# Fitting a nanobody to an Acinetobacter lysozyme

How does a binder cover a surface where oily and charged side chains lie side by side? The site on this Acinetobacter lysozyme is mostly helical and mixes leucines with acids, bases and amides. Burying nonpolar groups is generally favorable, but taking water away from a charge costs energy unless a partner replaces it.

The target sequence: MYLKYMVSDLKKFEAAVNKVTVALNQNQFDALVSLTYNIGTGAFSDSTLLKKLNSGDYKGAAVQFDVWVKAGGKRMQGLVNRRALERKLFEKAV

The starting nanobody: QVQLVESGGGLVQAGGSLRLSCAASGRTFRIQGTGWFRQAPGKEREFVAAINRSGGSTYYADSVKGRFTISRDNAKNTVYLQMNSLKPEDTAVYYCAASIFDSDFYGELWYYLYWGQGTQVTVSS

The predicted pose of the binder on its target:
């Protein structure tokens, strides 16, 4: 029997995305949480994506999803695919 | 924001059946697809089955095709995994997972953002 509380392990990544200083719709929020979960809160906090986003450059931020495609210095098709889905979600009208 | 709770696991003899449930709560309108994965001791988590939001598309790992059936009840926000003809090799913790993406990468762990805590299935010989 599980006595464990249902706590999402996404809390720290959601907290990092909540520090964005411009308005986010729900699709943008979800896309950023998915990215941050994968690349880490440190990488997100230092990213060009975040700098562009906080300056109000949503289109420039969307392009920045596509830079996070390497693991161990190698371009990984799985990451390319994931970034494309995340960017598509970020750009999707609500 | 989305919580998933698995239930229906237990001990069953080889050749038997179990039905697992994955109940979703919270902001469930974000879920575009639900999958089942399993992990046996000392092994990597592996894909079992997936179903899209509408229930129109289902996908299965080769090892379970013809024995397992995934289905959903949208009114209850619940996805089911009917497991028939169970084998000792099916022994694992079964996890349900939910994706926010409307795409076809159902077998990929990264495709799923929300995960349940798991339910143990043990198949005795």
């Amino acid at each position: 029997m599980y006595l464990k509380y249902m706590v999402s392990d996404l809390k720290k990544f959601e907290a990092a995305v909540n520090k964005v200083t411009v308005a986010l719709n729900q699709n943008q929020f979800d896309a950023l949480v998915s990215l941050t979960y994968n690349i880490g809160t440190g990488a997100f906090s230092d990213s060009t994506l975040l700098k562009k986003l906080n300056s109000g450059d949503y289109k420039g931020a969307a392009v920045q999803f596509d830079v996070w495609v390497k693991a161990g210095g190698k371009r990984m098709q799985g990451l390319v695919n994931r970034r494309a889905l995340e960017r598509k979600l970020f750009e999707k009208a609500v | 924001q989305v919580q998933l709770v698995e239930s229906g696991g237990g001990l069953v003899q080889a050749g038997g059946s179990l039905r697992l449930s994955c109940a979703a709560s919270g902001r469930t309108f974000r879920i575009q697809g639900t999958g089942w994965f399993r992990q046996a001791p000392g092994k990597e988590r592996e894909f079992v089955a997936a179903i899209n939001r509408s229930g129109g598309s289902t996908y299965y790992a080769d090892s379970v095709k013809g024995r397992f059936t995934i289905s959903r009840d949208n009114a209850k926000n619940t996805v089911y995994l009917q497991m028939n003809s169970l084998k000792p090799e099916d022994t694992a913790v079964y996890y349900c997972a939910a994706s926010i993406f409307d795409s076809d990468f159902y077998g990929e762990l990264w495709y799923y953002l929300y995960w349940g805590q798991g339910t143990q299935v043990t198949v005795s010989s």

All structures and binding outcomes here are computed, and none has been measured. Numbering is sequential along each chain, not an antibody scheme.

At the start, the binder's CDR1 loop reaches target Q26 and D30. Its CDR3 loop lies across target L10, D30 and the helical stretch from N81 to L89. Each candidate mutates the current lead, the best binder so far, and is compared with it.

## 1. R30S and I100P

Is R30S with I100P an upgrade over the starting design? Yes, it's a predicted upgrade.

In CDR1, R30 packs against target Q26 and D30 and forms a salt bridge with D30, whereas serine only grazes Q26. In CDR3, proline keeps isoleucine's contacts with target D30 and L89 and may stiffen the loop. The pose shifts, moving binder L113 from target L10 to D30. Neither mutation can be credited alone, but the salt bridge appears dispensable. Both carry forward.

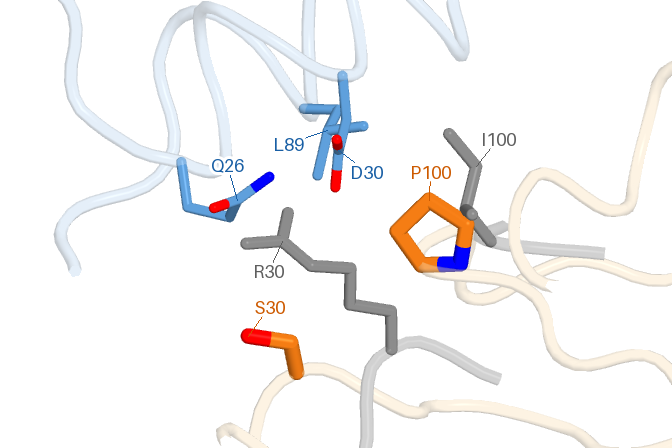
I100P and R30S near target Q26, D30 and L89, with old side chains gray, new ones orange and target residues blue. Here and below, any dashes link polar atoms that lie close in one sampled model; the discussion ignores those that don't recur across predictions.

## 2. R27S

What happens to binding in the R27S candidate? It is predicted to go up.

This CDR1 arginine rests against target Q26, which serine scarcely reaches. Lost contact does not itself explain a gain, though holding a long, flexible, charged side chain there may cost more than it returns. R27S joins the current lead.

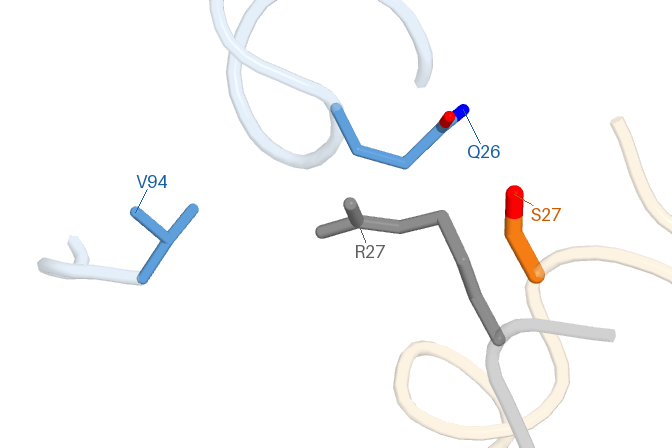
R27S with target Q26 and V94.

## 3. S27L and Q32E

How would you summarize the binding consequence of S27L with Q32E? Predicted binding is greatly reduced.

Leucine restores packing on target Q26. Also in CDR1, glutamate turns a faint contact with target K92, a loop residue, into a salt bridge. Both look favorable, so the contacts do not explain the drop. The current lead stays.

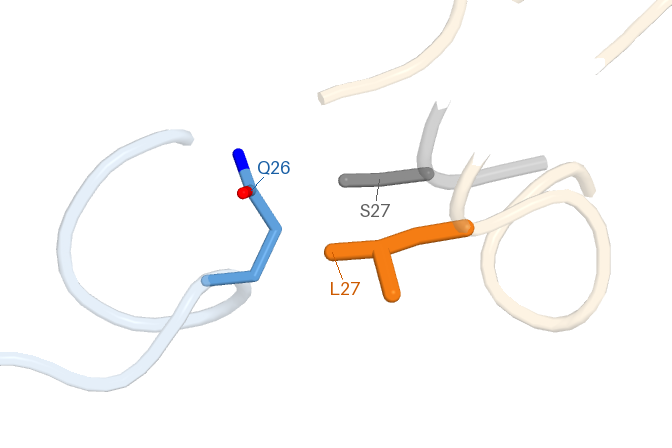
S27L beside target Q26.

## 4. Y114K

If you tried Y114K, what would you anticipate for binding? Essentially no predicted change.

In CDR3, Y114 hydrogen-bonds to target D30, while lysine only brushes target V7 and L10. The pose shifts: binder L113 leaves D30, but binder T28 gains hydrogen bonds to target E14 and Q26. Gains and losses may cancel, and the candidate is not kept.

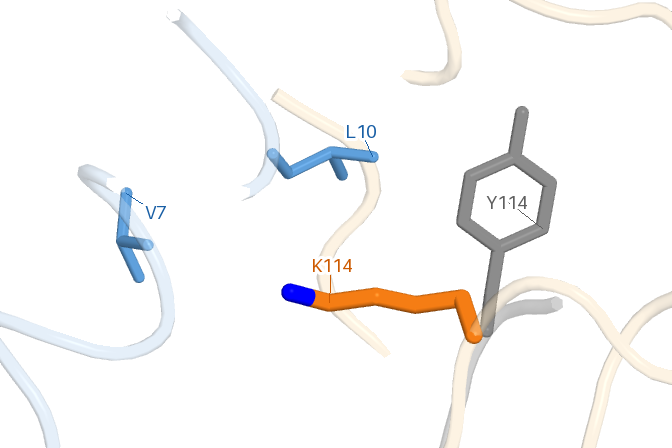
Y114K near target V7 and L10, with the old binder laid onto the new pose.

## 5. F29N, F101Q and F105H

Do F29N, F101Q and F105H together upgrade the current lead? No, they are a large predicted downgrade.

In CDR1, F29 lies against target Q26. In CDR3, F101 spans target S34, L85, E86 and L89, and F105 covers L85. With all three made more polar, no reliable pose emerges. Losing nonpolar cover over the leucines is a plausible cause, and the current lead stands.

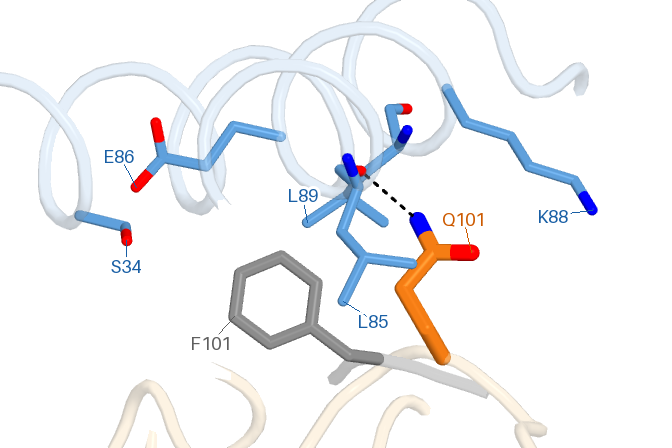
F101Q with target S34, L85, E86, K88 and L89.

## 6. L113Q

What does L113Q do to binding? It is predicted to fall sharply.

In CDR3, L113 fits against target D30 and S34. Glutamine might seem a good match for these polar neighbors, yet the binder can no longer be placed with confidence. This lone mutation suggests that leucine's branched, nonpolar shape matters here, and leucine stays.

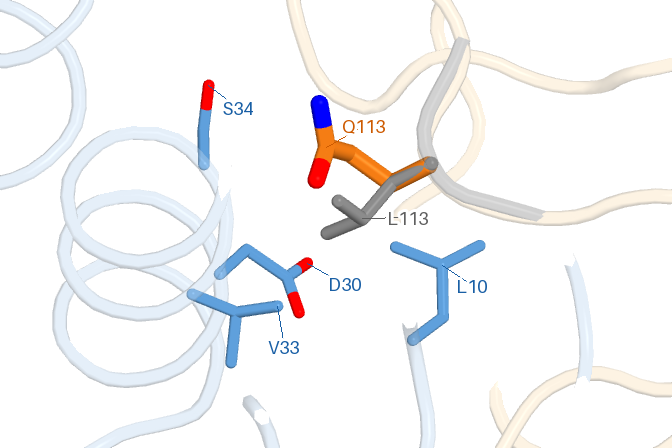
L113Q near target L10, D30, V33 and S34, with the candidate laid onto the earlier pose.

## 7. F101G, F105Y and L113S

What is the binding consequence of F101G, F105Y and L113S? Much weaker predicted binding.

Glycine removes the ring lying on target L85 and L89, tyrosine adds a hydroxyl to another ring on L85, and serine shortens the side chain against target D30 and S34. The pose becomes uncertain, perhaps from lost packing. The mild F105Y cannot be judged in this company, and none is kept.

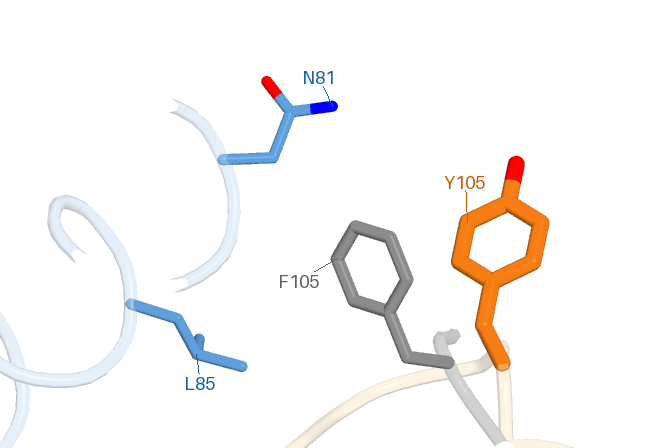
F105Y near target N81 and L85, with the candidate laid onto the earlier pose.

## 8. F29M and Y114I

What would you anticipate from F29M with Y114I? A steep decline in predicted binding.

Methionine replaces the ring on target Q26 with a flexible chain, and isoleucine cannot make tyrosine's hydrogen bond to target D30. No dependable pose results. Y114K gives up that bond without an overall penalty, so its loss is an incomplete explanation. The current lead remains.

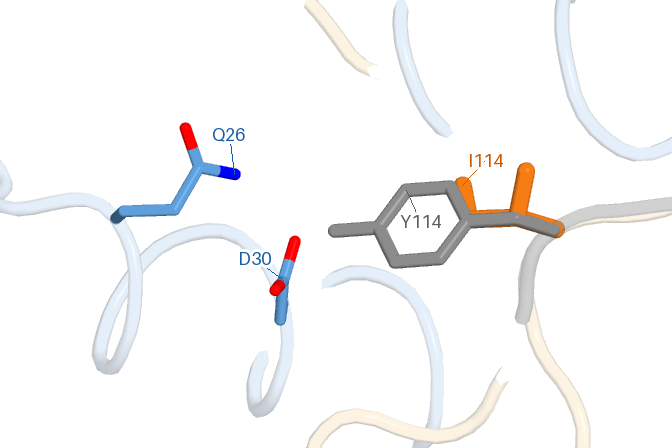
Y114I near target Q26 and D30, with the candidate laid onto the earlier pose.

## 9. S103F and L113N

Is S103F with L113N an upgrade? No, it's a major predicted downgrade.

In CDR3, S103 sits against target L85, but phenylalanine finds no lasting contact. Asparagine trades L113's packing for a hydrogen bond to the backbone of target D30, and binder D102 gains a salt bridge with target K88. These polar gains apparently cannot replace the lost fit, so both mutations are dropped.

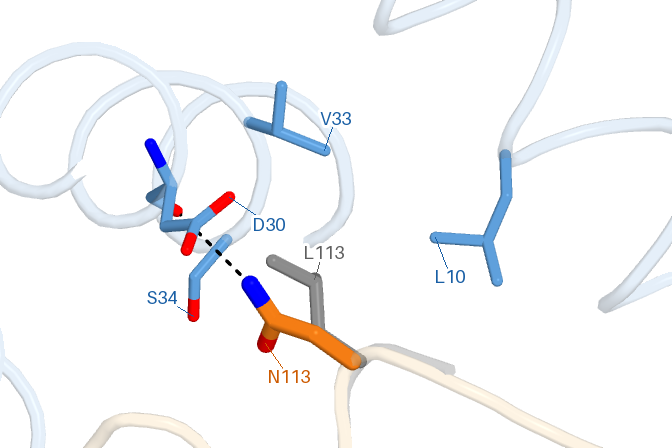
L113N with target L10, D30, V33 and S34.

## 10. S27A, F101W and L113N

What happens to binding with S27A, F101W and L113N? It is predicted to go far down.

Alanine removes a hydroxyl at the fringe near target Q26, tryptophan enlarges the ring on target L85 and L89, and asparagine again replaces the leucine on target D30 and S34. The pose is unreliable. Crowding is possible, but L113N might suffice to explain the result. Nothing carries forward.

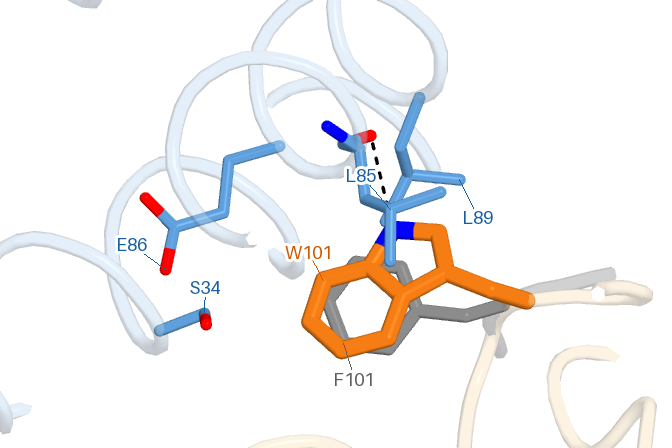
F101W with target S34, L85, E86 and L89.

## 11. L113F and Y114F

How would you sum up the effect of L113F with Y114F? Strongly reduced binding is predicted.

Position 113 stays nonpolar but grows bulkier, while position 114 loses the hydroxyl that can bond to target D30. No convincing pose is found. Greasiness alone may not be enough against target D30 and S34, although the mutations cannot be separated. The current lead holds.

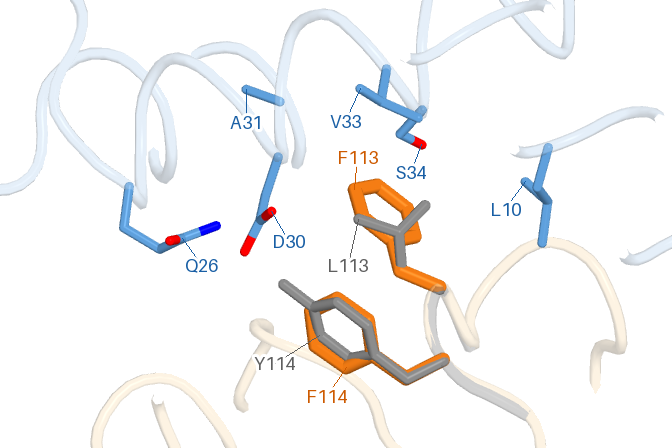
L113F and Y114F near target L10, Q26, D30, A31, V33 and S34, with the candidate laid onto the earlier pose.

## 12. F101V and Y111N

If you tried F101V with Y111N, what would you expect? A large predicted decline.

Valine is nonpolar but probably too short to reach from target S34 to L89 as F101 does. Asparagine replaces a CDR3 tyrosine that only skims target L85, though that ring could also support the loop. The pose is left unresolved, and neither mutation is kept.

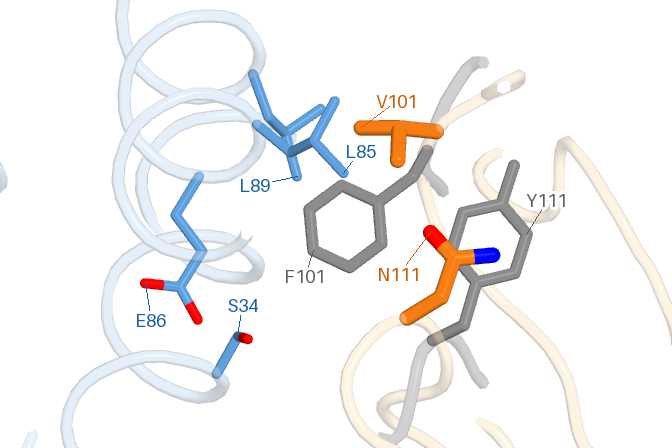
F101V and Y111N with target S34, L85, E86 and L89.

## 13. F29E, Q32D and S103I

Are F29E, Q32D and S103I an upgrade? No, they are a severe predicted downgrade.

Glutamate loses F29's contact with target Q26. Aspartate, like the glutamine before it, hardly reaches target K92. Isoleucine loses S103's contact with target L85, while binder D102 again pairs with target K88. The lost packing may be responsible, and the current lead is unchanged.

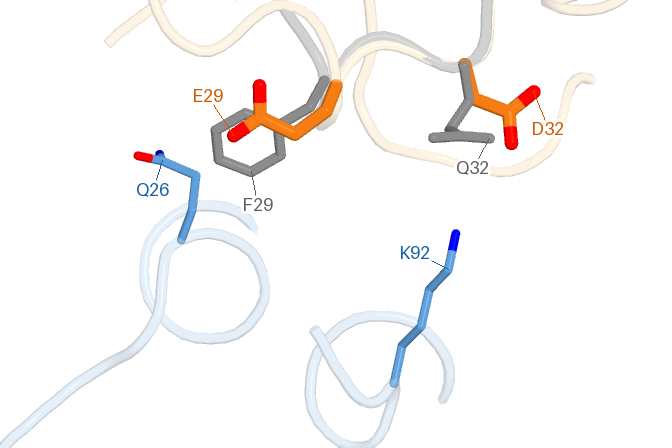
F29E and Q32D with target Q26 and K92.

## 14. F29S, Q32E and Y114K

What happens to binding with F29S, Q32E and Y114K? It is predicted to rise.

Serine gives up the contact with target Q26. E32, longer than aspartate, forms a salt bridge with target K92. K114 exchanges tyrosine's hydrogen bond to target D30 for a salt bridge with target E14, and binder framework residue W115 settles against target V7.

Complementary charges plausibly help, but context matters: Y114K alone is neutral, and Q32E with S27L fares far worse. All three mutations enter the current lead.

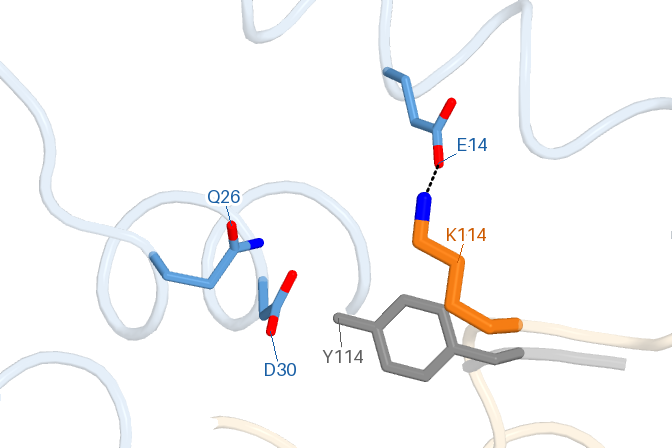
Y114K with target E14, Q26 and D30.

## 15. S103R

What is the binding consequence of S103R? Predicted binding is heavily reduced.

Arginine still packs on target L85, and binder D102 gains its salt bridge with target K88, so the contacts offer no clear cause. All three larger replacements at 103 accompany that bridge and a poor result, hinting that bulk disturbs the loop. Serine stays.

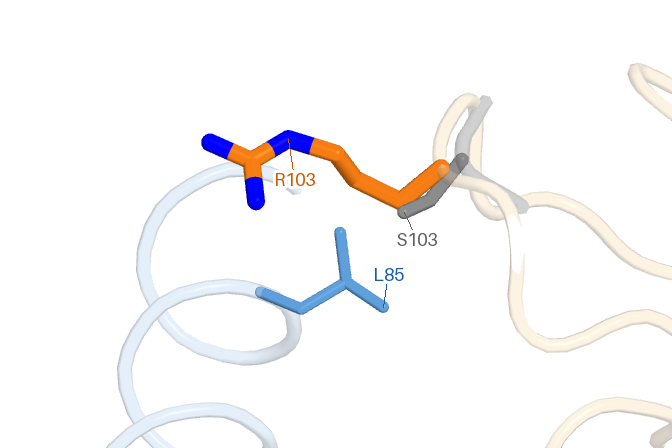
S103R beside target L85.

## 16. S30A and F101M

What would you anticipate from S30A with F101M? A sharp predicted decline.

Alanine replaces a serine that just grazes target Q26. Methionine keeps position 101 nonpolar but lacks the rigid, flat face presented to target L85 and L89. No trustworthy pose emerges. The lost ring is the likelier cause, though it is not isolated, and the candidate is set aside.

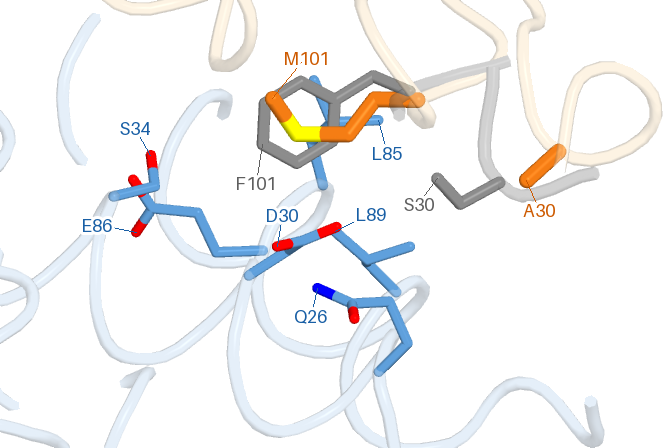
F101M and S30A with target Q26, D30, S34, L85, E86 and L89.

## 17. F101Q, F105L and L113F

Do F101Q, F105L and L113F upgrade the current lead? No, they are a large predicted downgrade.

Two rings on target L85 give way to an amide and a smaller aliphatic group, while a ring replaces the leucine against target D30 and S34. The pose becomes uncertain, plausibly because several fitted shapes change together. The current lead is retained.

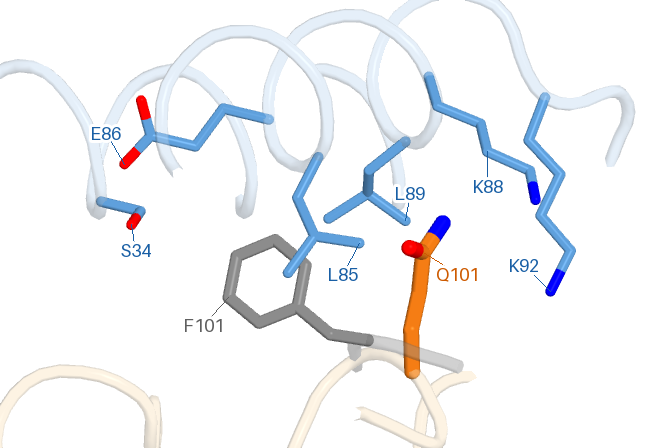
F101Q near target S34, L85, E86, K88, L89 and K92, with the candidate laid onto the earlier pose.

## What this target wants

Candidate 14 is the best overall, carrying R27S, F29S, R30S, Q32E, I100P and Y114K. Its interface is confidently modelled, and its predicted binding is far better than the starting design's.

The final sequence: QVQLVESGGGLVQAGGSLRLSCAASGSTSSIEGTGWFRQAPGKEREFVAAINRSGGSTYYADSVKGRFTISRDNAKNTVYLQMNSLKPEDTAVYYCAASPFDSDFYGELWYYLKWGQGTQVTVSS

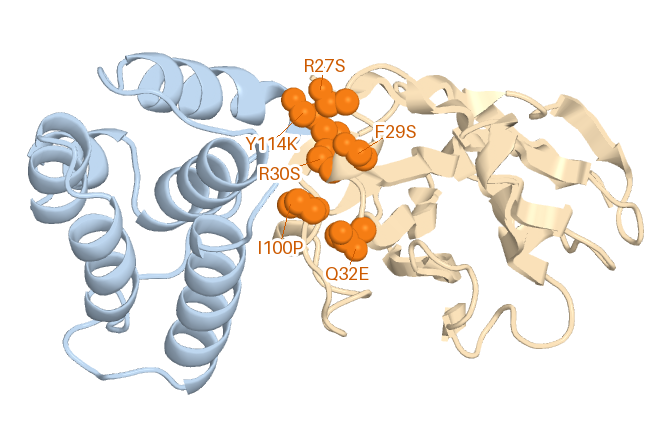
The final complex, with the target pale blue, the binder pale orange and side chains that differ from the start as orange spheres.

The predictions favor a largely nonpolar CDR3 core. Binder F101 covers target L85 and L89, with F105, W110 and Y111 also on L85 and P100 on D30 and L89. Binder L113 fits against target D30 and S34, and position 103 does best as a small serine.

Around that core, they favor serines at binder positions 27, 29 and 30, together with an acid at 32 long enough to reach target K92 and a lysine at 114 for target E14.

They disfavor a polar replacement for L113, bulk at 103 and every combination tried that replaces F101. An added salt bridge or hydrogen bond is not enough reason to keep a mutation, since several candidates gain one and still lose predicted binding.